# Designing a minibinder against an exonuclease domain-containing protein

The site on this target, an exonuclease domain-containing protein from Bilateria, posed a mixed chemical problem. Aromatic side chains lay among acidic and basic ones, and much of the surface was made of loops. A binder had to cover the nonpolar patches while compensating any polar groups that it cut off from water.

Target sequence: MAAVRNVDSLVDKTVNQNFDYFLVLDFEATCDNEKRLSPQEIIEFPVLKVNTKTCVVDSTFHQYVRPLFHPQLTPFCTELTGIVQEMVDNQKSFPEVLKDFNQWMELEGLLNPEIKSIFVTCGDWDLKSMLPRQCETSRLPVKSYFSRWINIKKSYADVTRTFPKGMMHMLTGLNLQHVGRHHSGIDDCRNIANIVVELTKQGYLFRENGRLT

Starting sequence of the 65-residue minibinder: MITEDDVKALLRQVLSPEEQGIFLEEFRKAFGDNPVSKDEFLRFANRVAIIGGQPDAFKVIDLLE

Here is the predicted structure of the unmutated complex.
């Protein structure tokens, strides 16, 4: 049947995605202003489950992570991210948080092969570099569902013909208001989700554009 | 000492052409045509990744470890 359909209810007809859910992810990691810490470790693990049909966040996974190799956060890291020492000191370490994340994926039906989901990140670093390195540091395999993603910067460039410097550039270019605290992982996820939703409402059909090799 | 040509060679290994341009623009703003020490470059790249909100710049640091 012709999906002409369409103009009456743009969300319902013109924005049918190839995925049932977008999993918007933006790690925060240990850092210092003078040089990169070795190893660098994830300290915030936020993921928003965005329903591609309703454009609403259906569920959130959000945990802080206790770093093991550099357990004391630098003053710079705290100033940048808003993550204070107390927020990580009493938390699970990365292996336990990853286990909780996998359980959340299962609870949310995201491990069901009939449900199509894909991660969305701002840039490639989260899943191409940070997550694999954290898994190596923790002596864990990289789970297969991390191996493919949407780099939202590339999707934005497809729509606007301009490759963005980062999240703030995309928000401005789409006339979206920044919410929360920049460099907070969960707040950055919310802003990235707003970018995803805006591109969806403009009729953009998302596709995988990042992967582990 | 790391020159702009050295930077271009590093960038080609890990960043898309568009990301290379963004990084190189920031490099030129910071250092002009002057070569920089490895330590200064790593500090610069770290700041681009963290403060600049461009964490893909960490891939450049990975090459130099």
């Amino acid at each position: 049947m012709a999906a002409v359909r369409n103009v009456d209810s743009l969300v319902d007809k013109t924005v049918n995605q190839n995925f049932d859910y977008f999993l918007v992810l933006d790690f925060e990691a240990t850092c210092d202003n003078e040089k990169r810490l070795s190893p660098q470790e994830i300290i915030e693990f936020p993921v928003l489950k965005v329903n591609t049909k309703t454009c609403v966040v259906d569920s959130t996974f959000h945990q802080y992570v206790r770093p093991l190799f550099h357990p004391q956060l630098t003053p710079f890291c705290t100033e940048l991210t808003g993550i204070v020492q107390e927020m990580v000191d009493n938390q699970k370490s990365f292996p336990e948080v990853l286990k909780d994340f996998n359980q959340w994926m299962e609870l949310e039906g995201l491990l069901n092969p009939e449900i199509k989901s894909i991660f969305v990140t701002c840039g490639d670093w989260d899943l191409k570099s940070m997550l694999p390195r954290q898994c190596e540091t923790s002596r864990l395999p990289v789970k297969s569902y991390f191996s493919r993603w949407i780099n939202i910067k590339k999707s934005y460039a497809d729509v606007t013909r301009t490759f963005p410097k980062g999240m703030m550039h995309m928000l401005t270019g789409l006339n979206l208001q920044h919410v929360g605290r920049h460099h907070s992982g969960i707040d950055d996820c919310r802003n990235i989700a707003n970018i995803v939703v805006e591109l969806t409402k403009q009729g953009y059909l998302f596709r995988e554009n990042g992967r582990l090799t | 000492m790391i020159t702009e040509d050295d930077v271009k060679a590093l960038l080609r290994q890990v960043l898309s052409p568009e990301e290379q341009g963004i990084f190189l623009e920031e490099f030129r703003k910071a250092f002009g045509d002057n070569p920089v020490s490895k330590d200064e470059f790593l500090r610069f790249a770290n700041r681009v990744a963290i403060i600049g909100g461009q964490p893909d710049a960490f891939k450049v640091i990975d090459l130099l470890e």

Nothing was measured in the laboratory, and all structures and binding effects were computed predictions. Each variant made one change to the parent sequence, meaning the best design up to that point.

## The D32 loop, F163 and the W125 backbone

The first change was N46D, in binder helix 3, where the asparagine hydrogen-bonded to the backbone of target D32 and rested against target K35. Scoring N46D suggested much poorer binding to the target, and the change was dropped. The variant could not be placed reliably on the site. Aspartate has nearly the shape of asparagine but lacks its hydrogen-bond donor, and its charge was probably unwelcome beside target D32 and E34.

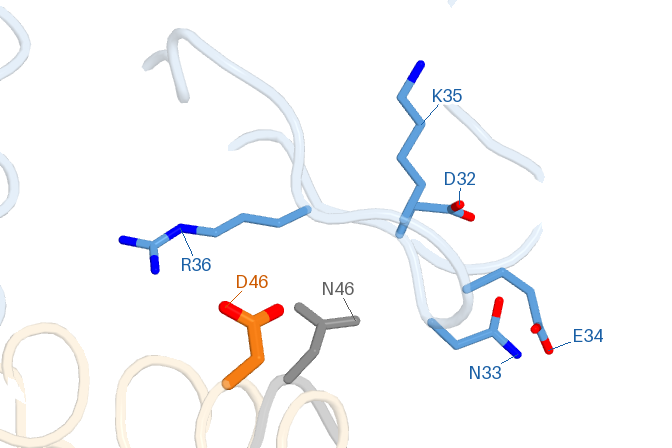
N46D beside target residues D32 to R36, with the old side chain in gray, the new one in orange and the target's residues in blue. Only one of the repeated predictions is pictured each time, with dashes for its possible hydrogen bonds; some don't hold up in repeat predictions, and the text doesn't count them.

In binder helix 2, E19Q neutralized a glutamate that lay against target F163. Relative to the parent sequence, it made the predicted interaction weaker, so E19 stayed. No dependable model of the complex emerged. Glutamine could offer the ring a similar surface, which suggested that the charge mattered, perhaps through attraction to nearby target K153.

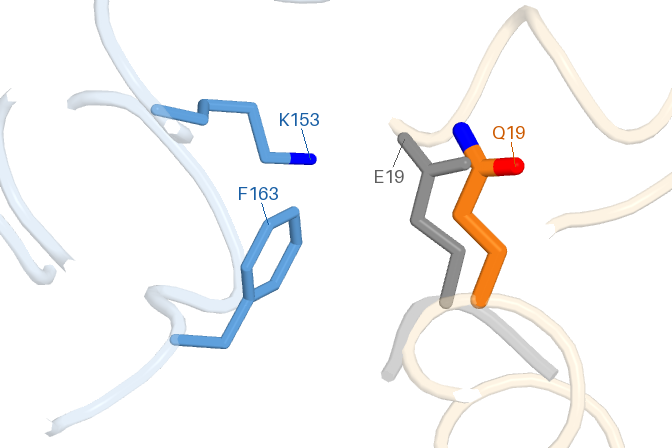
E19Q with target K153 and F163.

D56Q altered an aspartate in binder helix 4 that sat against target G123 and D124 and hydrogen-bonded to the backbone of D124 and W125. This variant's affinity was estimated to be far lower than that of the parent sequence. It had no well-defined binding mode and was set aside. A short carboxylate is well suited to accepting bonds from backbone NH groups, and a longer, neutral amide probably could not reproduce that arrangement.

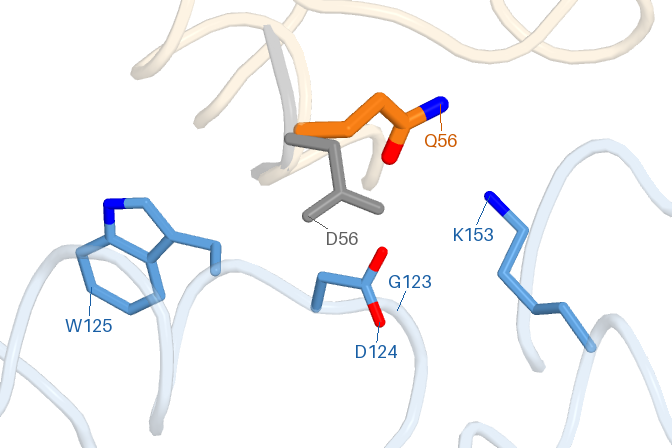
D56Q overlaid on the parent's pose, with target G123, D124, W125 and K153.

D56S put a small hydroxyl side chain at the same backbone contact. The calculations pointed to much poorer binding, and D56 was retained. The binder's placement was again uncertain. Since a shorter residue fared as badly as a longer one, crowding alone seemed an unlikely explanation, and the site appeared to need aspartate's reach, its charge or both.

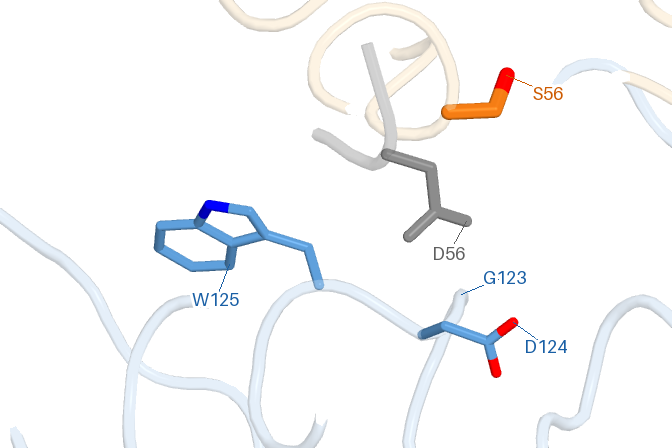
D56S with target G123, D124 and W125.

## Around the rings of F163 and W125

I22W enlarged a residue in binder helix 2 that touched target F163 and K165. Relative to the parent sequence, the modelled interaction was neither stronger nor weaker, and the change was not kept. Tryptophan preserved those contacts and also reached target P164, while binder E19 gained a salt bridge to target K153 and binder K59 no longer lay close to the like charge of target K128. However, binder R43 lost its salt bridge to target E34, and binder I50 lost touch with target L80. The gains and losses may have cancelled.

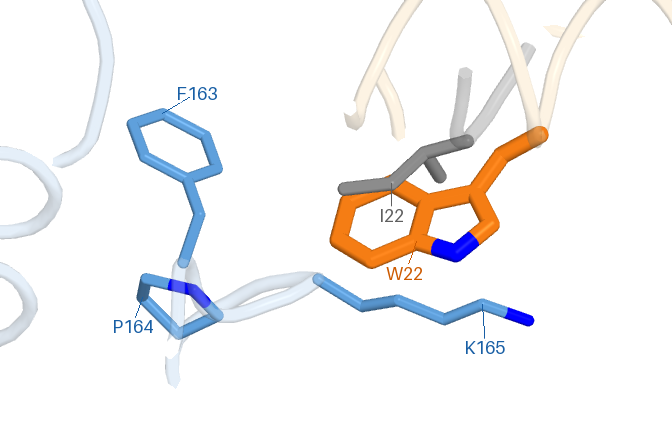
I22W with target F163, P164 and K165.

P55N replaced a proline in binder helix 4 that leaned on target W125. The variant's estimated affinity was close to that of the parent sequence, which remained in place. Asparagine still met W125, although binder I61 lost its contact with target R36. The proline ring therefore did not seem essential here.

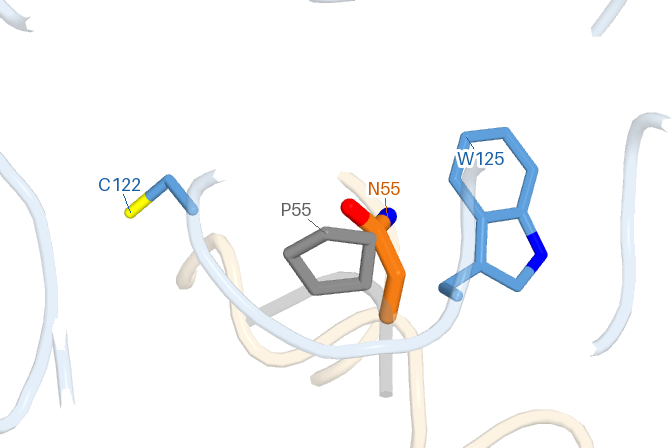
P55N with target C122 and W125.

E18Q removed the charge from another glutamate in binder helix 2 that bordered target F163. Scoring suggested poorer binding, and E18 was retained. Glutamine kept the contact with F163, and the only loss was elsewhere, between binder I61 and target R36. That contact had also disappeared in P55N without a penalty, so the contacts did not explain this result.

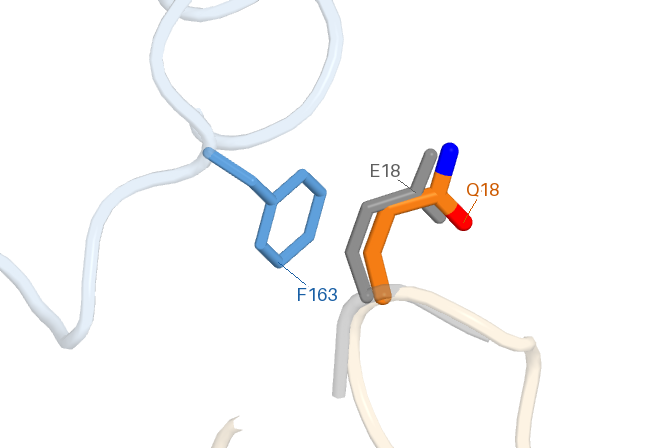
E18Q with target F163.

Q54N shortened a binder loop residue that only grazed target K165. The change made the predicted interaction stronger, and it entered the parent sequence. Asparagine itself made just a glancing contact with target K153, but binder E19 formed a salt bridge with that lysine and binder R47 gained a hydrogen bond to target N33. The benefit was probably indirect, with the shorter side chain allowing other residues to settle against the target.

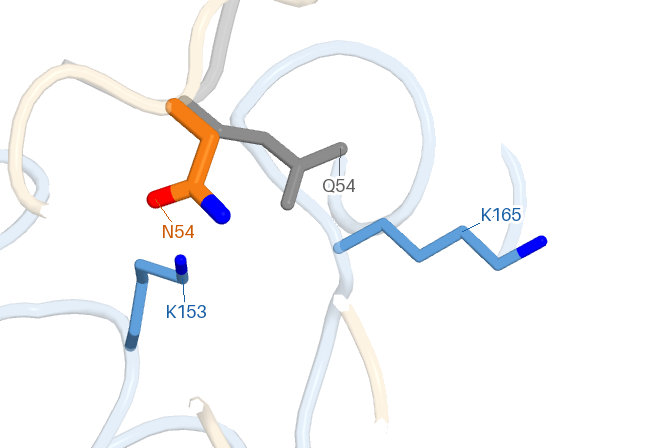
Q54N with target K153 and K165.

F58Y added a hydroxyl to a ring in binder helix 4 that nestled among target R36, Q40 and W125. Affinity was estimated to be about that of the new parent sequence, so F58 stayed. Tyrosine kept the same neighbors and added a hydrogen bond to Q40. That bond may only have repaid the cost of taking the polar groups out of water.

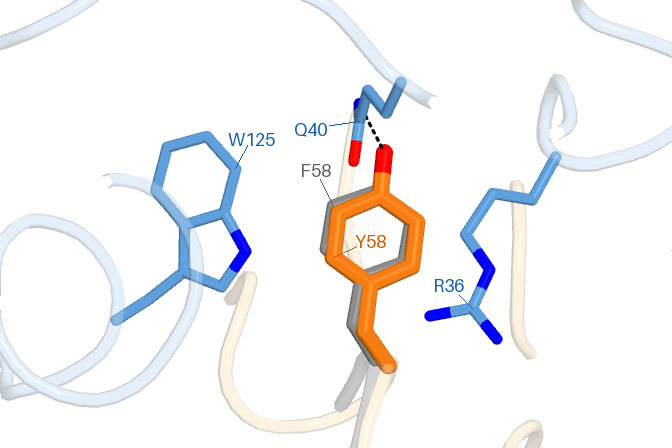
F58Y with target R36, Q40 and W125.

## The F76 patch and the loops at D32 and G123

I50E introduced a charge into binder helix 3, where isoleucine covered target C31, F76 and L80. The computed result was much poorer binding, and the change was discarded. The complex could not be modelled with confidence. A carboxylate on this nonpolar patch would likely have shed water without finding a partner to compensate.

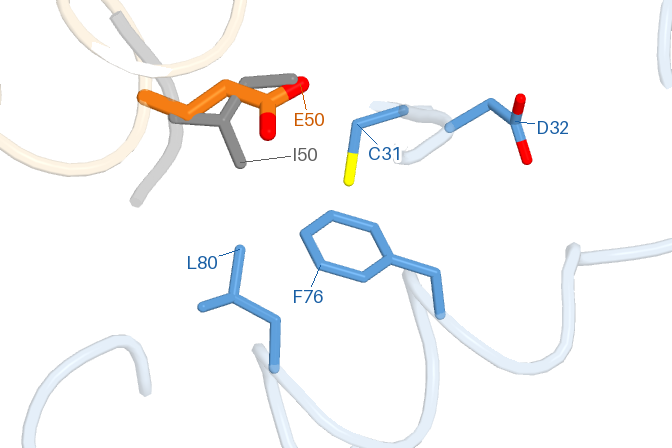
I50E overlaid on the parent's pose, with target C31, D32, F76 and L80.

D56N changed the binder aspartate that, in this parent sequence, hydrogen-bonded to the backbone of target W125 and lay near the like charge of target D124. It made the predicted interaction far weaker and was not adopted. No reliable bound arrangement was found, even though asparagine preserved the size and removed the apparent repulsion. Together with the glutamine and serine variants, this suggested that a charged acceptor at the target backbone was worth more than any repulsion from D124 cost.

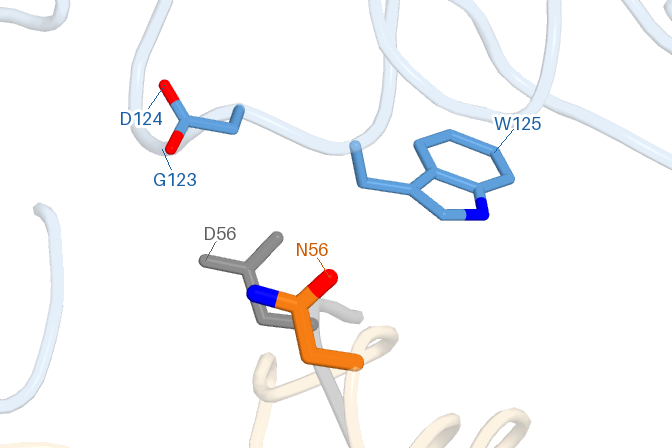
D56N with target G123, D124 and W125.

N46M replaced the binder asparagine that now hydrogen-bonded to the backbone of target D32 and R36 and touched K35. The variant's affinity was estimated to be lower than that of the parent sequence, and N46 stayed. Methionine lay along target E34, K35 and R36 without those bonds. Elsewhere, binder E26 gained a salt bridge to target K165 and binder I51 a backbone hydrogen bond to target H183, while binder I22, R43 and R47 lost contacts with target F163, E34 and N33, respectively. Nonpolar contact apparently could not replace the amide's hold on the loop.

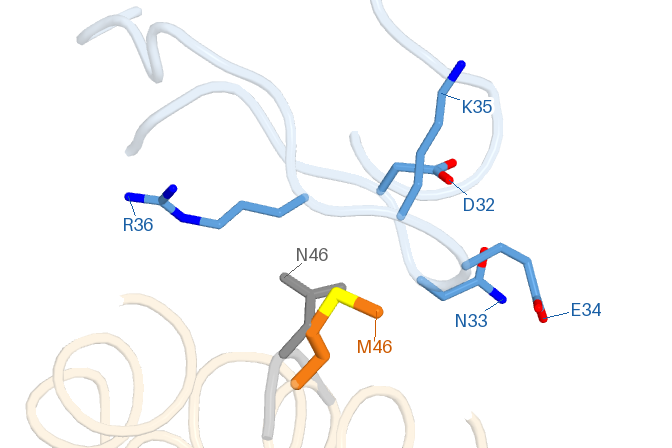
N46M with target residues D32 to R36.

N46F placed an aromatic ring at the same contact with the target loop. Scoring suggested much poorer binding, so the parent sequence was unchanged. The variant found no convincing position on the target. Like aspartate and methionine, phenylalanine had no side-chain donor for the backbone, and its rigid bulk was probably harder to accommodate than flexible methionine.

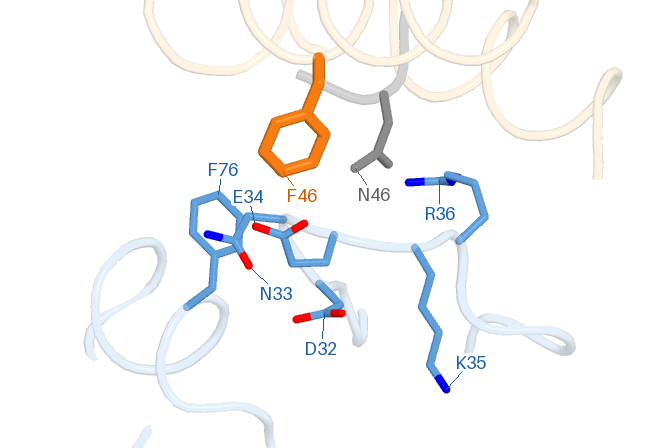
N46F with target residues D32 to R36 and F76.

I50T put a smaller, partly polar residue where the binder's isoleucine met target C31, F76 and L80. Relative to the parent sequence, the modelled interaction was stronger, and I50T was carried forward alongside Q54N. Threonine still touched C31 and F76 but no longer reached L80, and binder I61 lost contact with target R36. These losses did not account for the gain. Possibly a small, neutral, branched side chain suited the boundary between the patch and the polar loop in a way that the longer, charged glutamate did not.

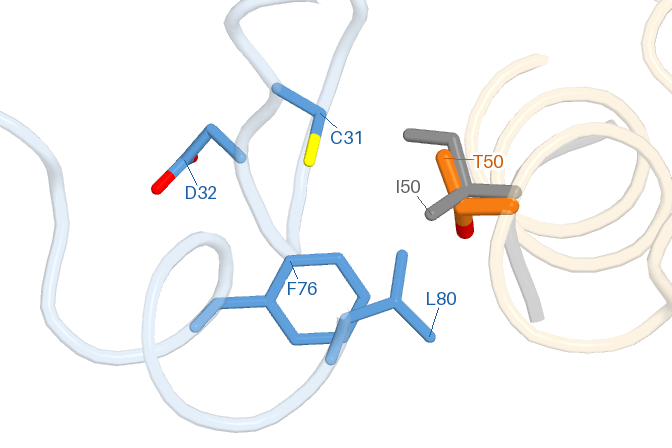
I50T with target C31, D32, F76 and L80.

## The helix face from D124 to S129

K59F replaced a lysine in binder helix 4 that sat close to the like charge of target K128. This variant's affinity was estimated to be far higher than that of the parent sequence, and the change was kept. Phenylalanine lay across target D124, W125, K128 and S129. Binder D56 and I61 regained contact with target G123 and R36, respectively, while binder I22 left target F163 and binder N46 lost a hydrogen bond to the backbone of target N33. Relief of repulsion and new aromatic packing probably both helped, although this variant could not separate them.

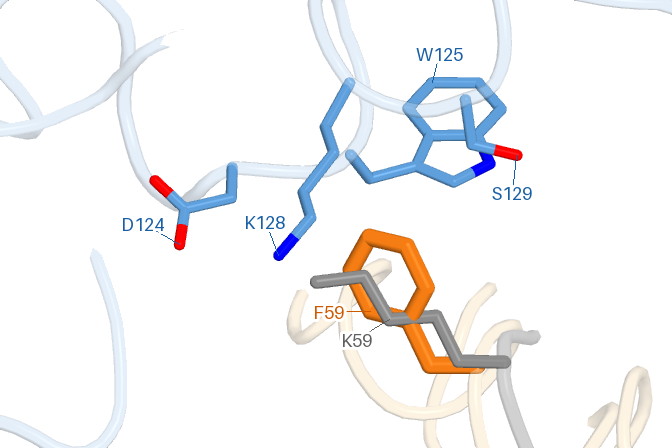
K59F with target D124, W125, K128 and S129.

## The interface as a whole

The best design combined I50T, Q54N and K59F. It had a confidently modelled interface and was predicted to bind far better than the starting sequence.

Final sequence: MITEDDVKALLRQVLSPEEQGIFLEEFRKAFGDNPVSKDEFLRFANRVATIGGNPDAFFVIDLLE

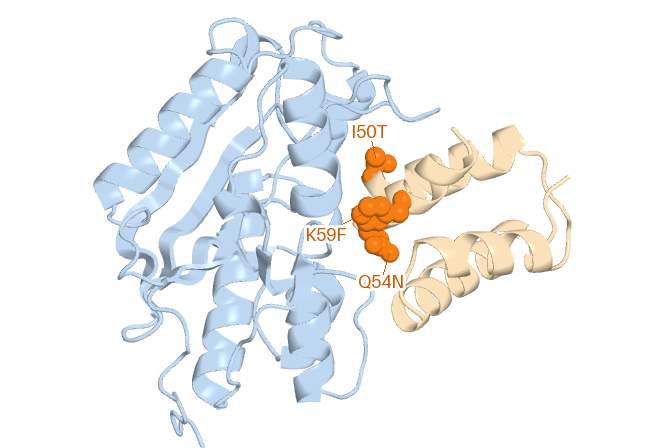
The final complex, with the target in pale blue, the binder in pale orange and the side chains changed by I50T, Q54N and K59F as orange spheres.

The predictions favored a binder that held the target's backbone through two short polar side chains: asparagine at position 46 for target D32, and aspartate at 56 for target D124 and W125. Every replacement tried at either position weakened predicted binding, including the closest chemical relatives. Glutamate was also preferred to glutamine at binder positions 18 and 19, beside target F163, where E19 could pair with target K153.

Around these anchors, the predictions favored phenylalanine at binder position 59 against the W125 helix, a small neutral threonine at 50 against target F76, and asparagine at 54 in the binder's loop. Binder positions 22, 55 and 58 each tolerated the one alternative tried, without benefit. Salt bridges from binder R43 and R47 to target E34, and from binder D62 to target R36 and R133, appeared in the final model but were never tested directly. The features to avoid, according to the predictions, were a neutral residue at binder position 56, an acidic or bulky nonpolar one at 46, a negative charge at 50, and a positive charge at 59 facing target K128.